# Mutating a minibinder against a Bacillota thiamine-binding protein domain

The target was a thiamine-binding protein domain-containing protein from Bacillota.

Target sequence: MPVVEVKVLPIGTDEASISSYIRDCYAIADSAIGVNVTLTPTSTILEGSLANIFPVVEAMHRSPFYHGADRVVTTMTIDDRQDKPLDMVSLVTSVISDDALL

Starting minibinder: GLTIEVEESPDAIDIAGYDEDKGLEFAIEIELNDDDDDDDSATLTVTLSLPGKGEDAEEAQNEAMDIVRSVMENFEEIKEEMKARKKAARQ

Predicted complex (target, then binder):
Amino acid sequence: MPVVEVKVLPIGTDEASISSYIRDCYAIADSAIGVNVTLTPTSTILEGSLANIFPVVEAMHRSPFYHGADRVVTTMTIDDRQDKPLDMVSLVTSVISDDALL
Amino acid sequence: GLTIEVEESPDAIDIAGYDEDKGLEFAIEIELNDDDDDDDSATLTVTLSLPGKGEDAEEAQNEAMDIVRSVMENFEEIKEEMKARKKAARQ
């Protein structure tokens, strides 16, 4: 099952607008059918089929434009490792165990 | 105009693009995990940078999302094609 990590950086907007964006994006993702959402300090992690994830990513990407950002940088990382657990604890544990190889 | 550069290797495809008229910059990286022949996973990274306001911003958003949609919808086929090319190159 795909895991998608999304980072959206709006440039030229204030802190109140960034906080509102984060809440809006989480609400969109949390309400989506077939998508599990985890927030990290730096990203939003989405788990589900790519067909279910794409509308969420599109909504997240478009949200900063409603808050007047000068420029938006979006990074999406898709990992299709199907033999690993997809929850946050398991992802962190996997990275720590292999940190000498990363 | 749109300028696209593509770099391919047995394990990776890197695409960099710039649309001067819309101010859209993008990078797409697809990388096979080839540490183990039984592990056929891949990592796709898409980076977009575009203006956040103005009439050009909406057109840039639409173009960026079309690119992302195309890559995401075809990711499995692209991965299988890369694996096939890698196997042929080893022979």

Every structure and every change in binding here came from prediction, not from measurement.

## S to N at position 41, S to D at position 49

The calculation had no real preference between this mutant and the starting design, our baseline. Both positions lay on the binder strand paired with the target's sheet. D49 turned a hydrogen bond to target R71 into a salt bridge and leaned on V73, while N41 loosened its contact with target R81. We kept neither.

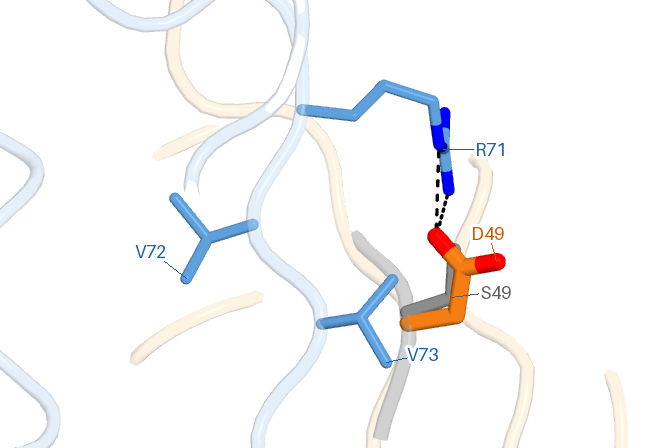
S to D at position 49 near target R71, V72 and V73, with the old binder overlaid on the new pose, the old side chain gray, the new one orange and target residues blue. Throughout, dashed lines are the polar contacts of just the one model drawn; the text follows the consensus of the predictions, so the two can differ.

## E to T at position 25, S to A at position 41

This pair was computed to be neutral, and the baseline stayed. Binder position 25, on another strand, had no steady target contact either way. A41 gave up serine's contact with target R81, suggesting that it mattered little.

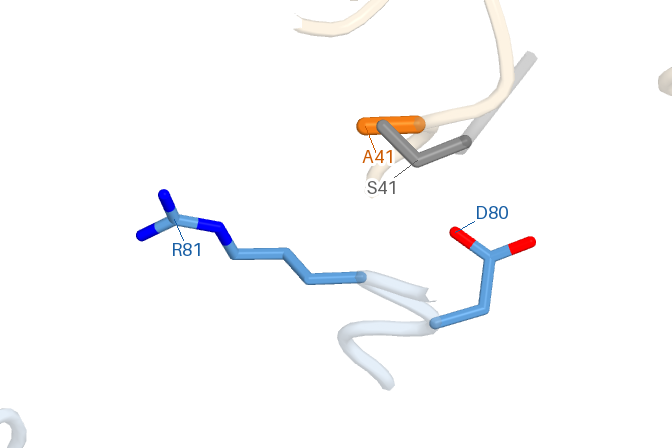
S to A at position 41, with target D80 and R81.

## G to K at position 23, V to Y at position 46, G to M at position 52

The calculation disfavored this mutant, so we dropped it. All three binder positions kept their backbone hydrogen bonds. Y46 added packing against target M76, and M52, in a loop, against target D70, R71 and V72. But the pose shifted, perhaps to accommodate the extra bulk.

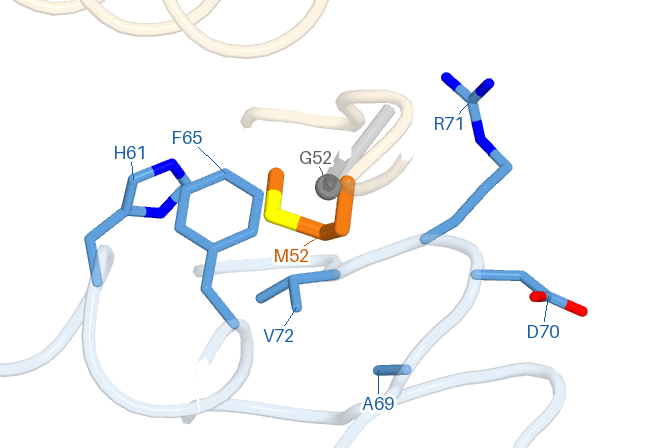
G to M at position 52 near target H61, F65 and A69 through V72, with the old binder overlaid.

## S to W at position 49, M to S at position 65

These mutations were computed to be unfavorable and were discarded. W49 rested on target V73 but lost the hydrogen bonds to R71. On the binder's helix, M65 had covered target F54, E58 and H61; serine reached only E58. Its new hydrogen bond there was probably poor compensation.

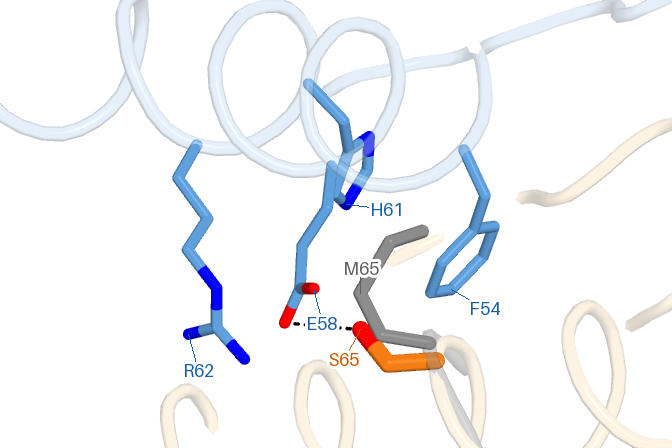
M to S at position 65, with target F54, E58, H61 and R62.

## S to D at position 49, L to Q at position 50

This mutant was favored by the calculation and became the baseline. D49 again formed a salt bridge with target R71. Binder L50 had simply packed against target H61, whereas glutamine hydrogen-bonded to it and reached target F65, keeping the backbone pairing with V72. Since D49 had brought no gain alongside N41, glutamine was the likelier contributor.

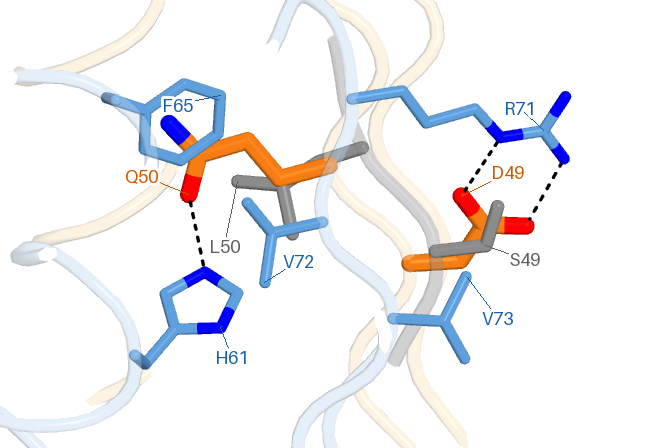
L to Q at position 50 and S to D at position 49, with target H61, F65 and R71 through V73.

## D to S at position 49, M to F at position 72

The calculation saw essentially no difference, and we kept the baseline. S49 traded the salt bridge to target R71 for hydrogen bonds. On the helix, F72 retained methionine's contacts with target F54, M76 and I78 and added L50 and I53. This greasy patch apparently had room for a ring.

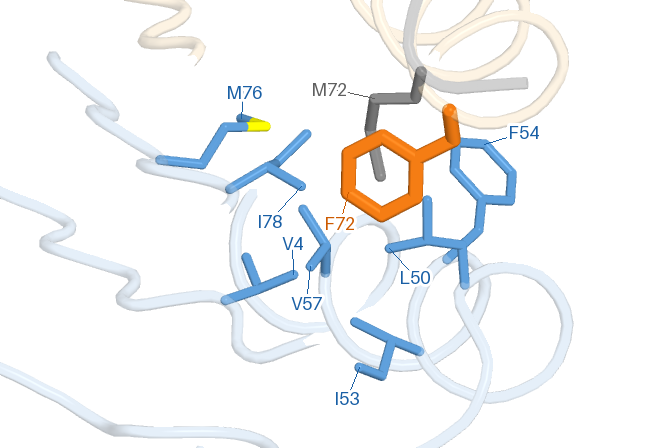
M to F at position 72 among target V4, L50, I53, F54, V57, M76 and I78, with the old binder overlaid.

## P to I at position 51, E to L at position 73

Together these were computed to be favorable, and both joined the baseline. I51, ending the binder strand, lay against target R71 as proline had. On the helix, E73 had made no steady contact, but leucine settled onto target L50 and A51. Extending the hydrophobic interface was a plausible explanation, though neither mutation was tried alone.

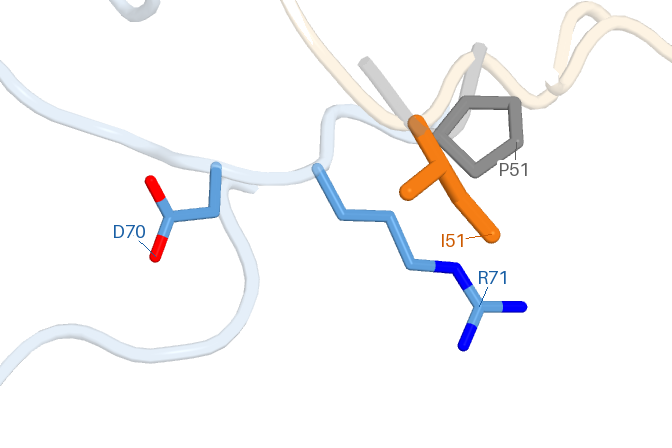
P to I at position 51, with target D70 and R71.

## D to E at position 39, K to R at position 79

Neither favored nor disfavored by the calculation, this mutant left the baseline in place. Both swaps conserved charge. Binder position 39 still had no steady target contact, and R79, on the helix, bridged to target D80 just as lysine had.

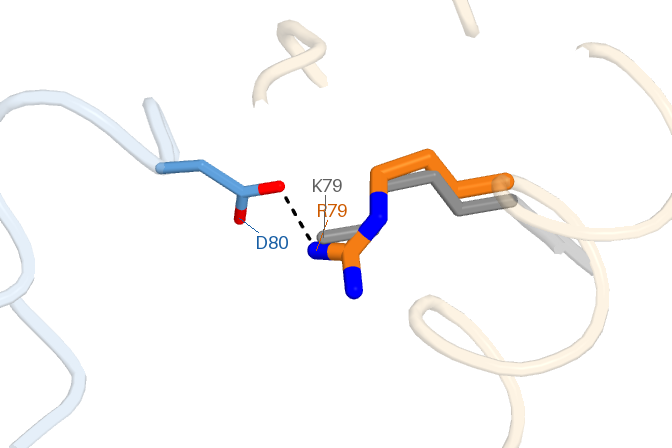
K to R at position 79, with target D80.

## E to F at position 58, L to P at position 73

This combination was disfavored by the calculation and set aside. Binder E58 had only grazed the target, while phenylalanine lay against target R62, F65 and Y66. However, P73 lost leucine's contacts with target L50 and A51, and nearby packing thinned. Proline also tends to distort helices, which may have outweighed the ring's gains.

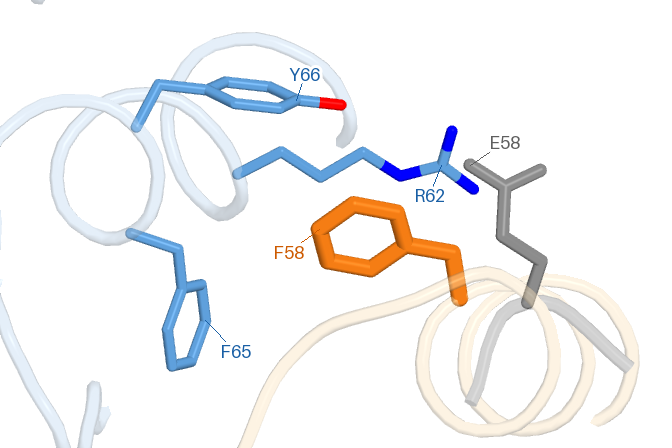
E to F at position 58 near target R62, F65 and Y66, with the old binder overlaid.

## R to I at position 69, L to W at position 73

The mutant was computed to be unfavorable, so the baseline held. I69, on the helix, touched target F54 as arginine had. W73, despite its size, found no steady contact, and binder M65, M72 and F75 each lost one. Hydrophobicity alone seemed insufficient at position 73; shape probably mattered too.

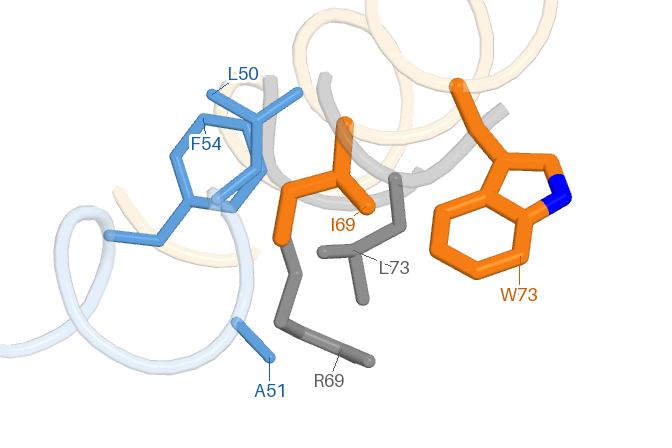
R to I at position 69 and L to W at position 73, with target L50, A51 and F54.

## N to K at position 62, R to G at position 69

The computed effect was negligible, and we carried neither forward. K62 lost asparagine's hydrogen bond to target R62, although binder E58 gained a salt bridge to that arginine. G69 hardly reached target F54. Such tolerance at position 69 pointed toward W73 as the previous mutant's problem.

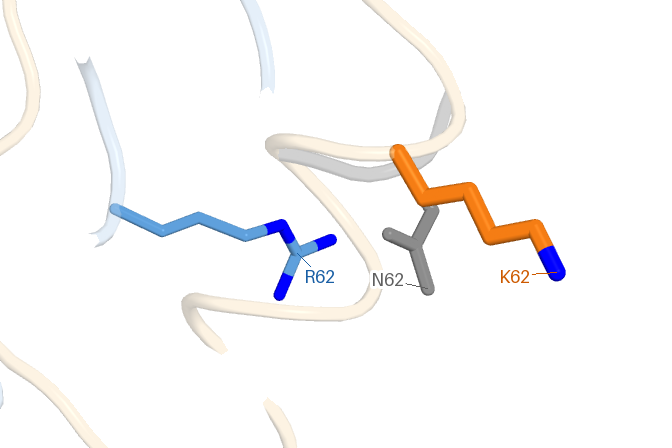
N to K at position 62, with target R62.

## D to S at position 49, Q to F at position 50, K to E at position 53

The calculation disfavored this trio, and the baseline remained. S49, tolerated earlier, hydrogen-bonded to target R71. F50 touched target H61 but lost glutamine's contact with F65. In the binder's loop, E53 forfeited lysine's packing on target F65 and its salt bridge to D70. An acid near that aspartate may also have been repelled.

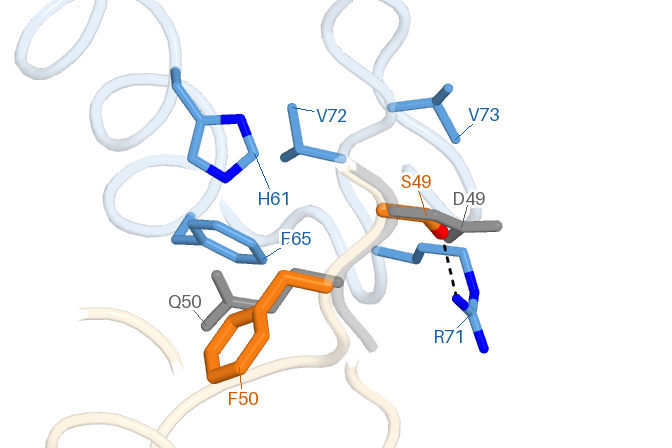
Q to F at position 50 and D to S at position 49, with target H61, F65 and R71 through V73.

## L to D at position 44, Q to Y at position 61

This pair was computed to be unfavorable and went no further. D44 kept the strand's backbone pairing with target I78 but lost leucine's packing there, placing a charge beside a hydrophobic residue. On the helix, Y61 lay on target E58 and H61, giving up glutamine's hydrogen bonds to H61 and R62. The pose shifted, and either mutation could have been responsible.

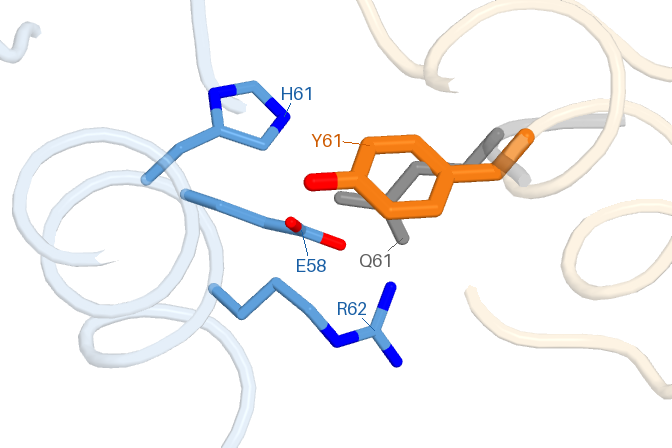
Q to Y at position 61 near target E58, H61 and R62, with the old binder overlaid.

## T to S at position 43, L to I at position 48, Q to L at position 61

The calculation favored this mutant, and all three mutations entered the baseline. S43, like threonine, only brushed the target. I48 kept the backbone pairing with target T74 and added packing against H61. L61 lost glutamine's hydrogen bonds but still lay on target H61 and R62, while binder E58 gained a salt bridge to R62. Snugger nonpolar packing around the histidine may have helped, though no single mutation could be credited.

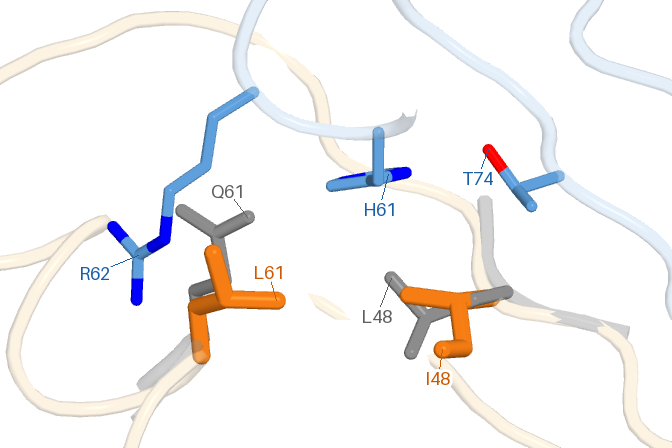
L to I at position 48 and Q to L at position 61, with target H61, R62 and T74.

## Q to I at position 50, M to A at position 72

This mutant was strongly disfavored by the calculation, and we discarded it. I50 touched target H61 and F65 but could not hydrogen-bond to the histidine. A72 lost methionine's contacts with target F54 and M76, probably leaving a hollow. Binder L73 also slipped off target L50, and binder A42 lost its backbone pairing with target D80.

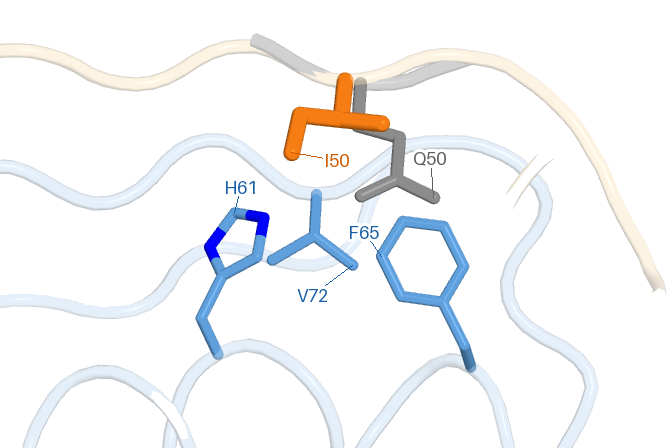
Q to I at position 50, with target H61, F65 and V72.

## I to T at position 48, E to D at position 58

These mutations were computed to be about neutral, leaving the baseline unchanged. T48, branched like isoleucine, still touched target H61, and the shorter D58 still bridged to target R62. The main contacts apparently survived both swaps.

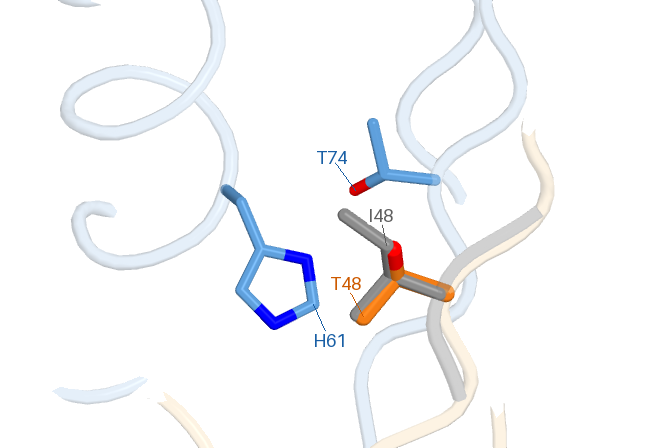
I to T at position 48, with target H61 and T74.

## What the predictions asked of a binder

The best design carried S43, I48, D49, Q50, I51, L61 and L73. It was computed to be far more favorable than the start, with a confidently predicted interface.

Final sequence: GLTIEVEESPDAIDIAGYDEDKGLEFAIEIELNDDDDDDDSASLTVTIDQIGKGEDAEEALNEAMDIVRSVMLNFEEIKEEMKARKKAARQ

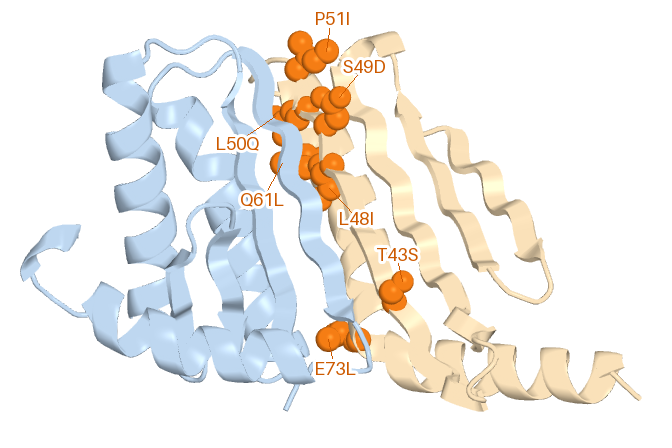
The final complex, with the target pale blue, the binder pale orange and side chains differing from the start as orange spheres.

The predictions favored a binder whose positions 42 to 52 paired, backbone to backbone, with the target from D80 to D70, while a helix covered the adjacent hydrophobic surface. There they preferred leucine at binder position 44, methionine at 65, methionine or phenylalanine at 72 and leucine at 73, together covering target L50, A51, F54, M76 and I78.

Around target H61, they favored glutamine at binder position 50, leucine at 61, and isoleucine or threonine at 48. Charged and polar partners suited the rim: aspartate or serine at 49 for target R71, an acid at 58 for R62, a base at 79 for D80, and lysine at 53 near F65 and D70. Binder positions 41 and 69 looked permissive.

The features to avoid, all inferred from combined mutations, were small residues at binder positions 65 or 72, acids at 44 or 53, proline or tryptophan at 73, nonpolar replacements for Q50, tryptophan at 49, and added bulk that displaced the pose.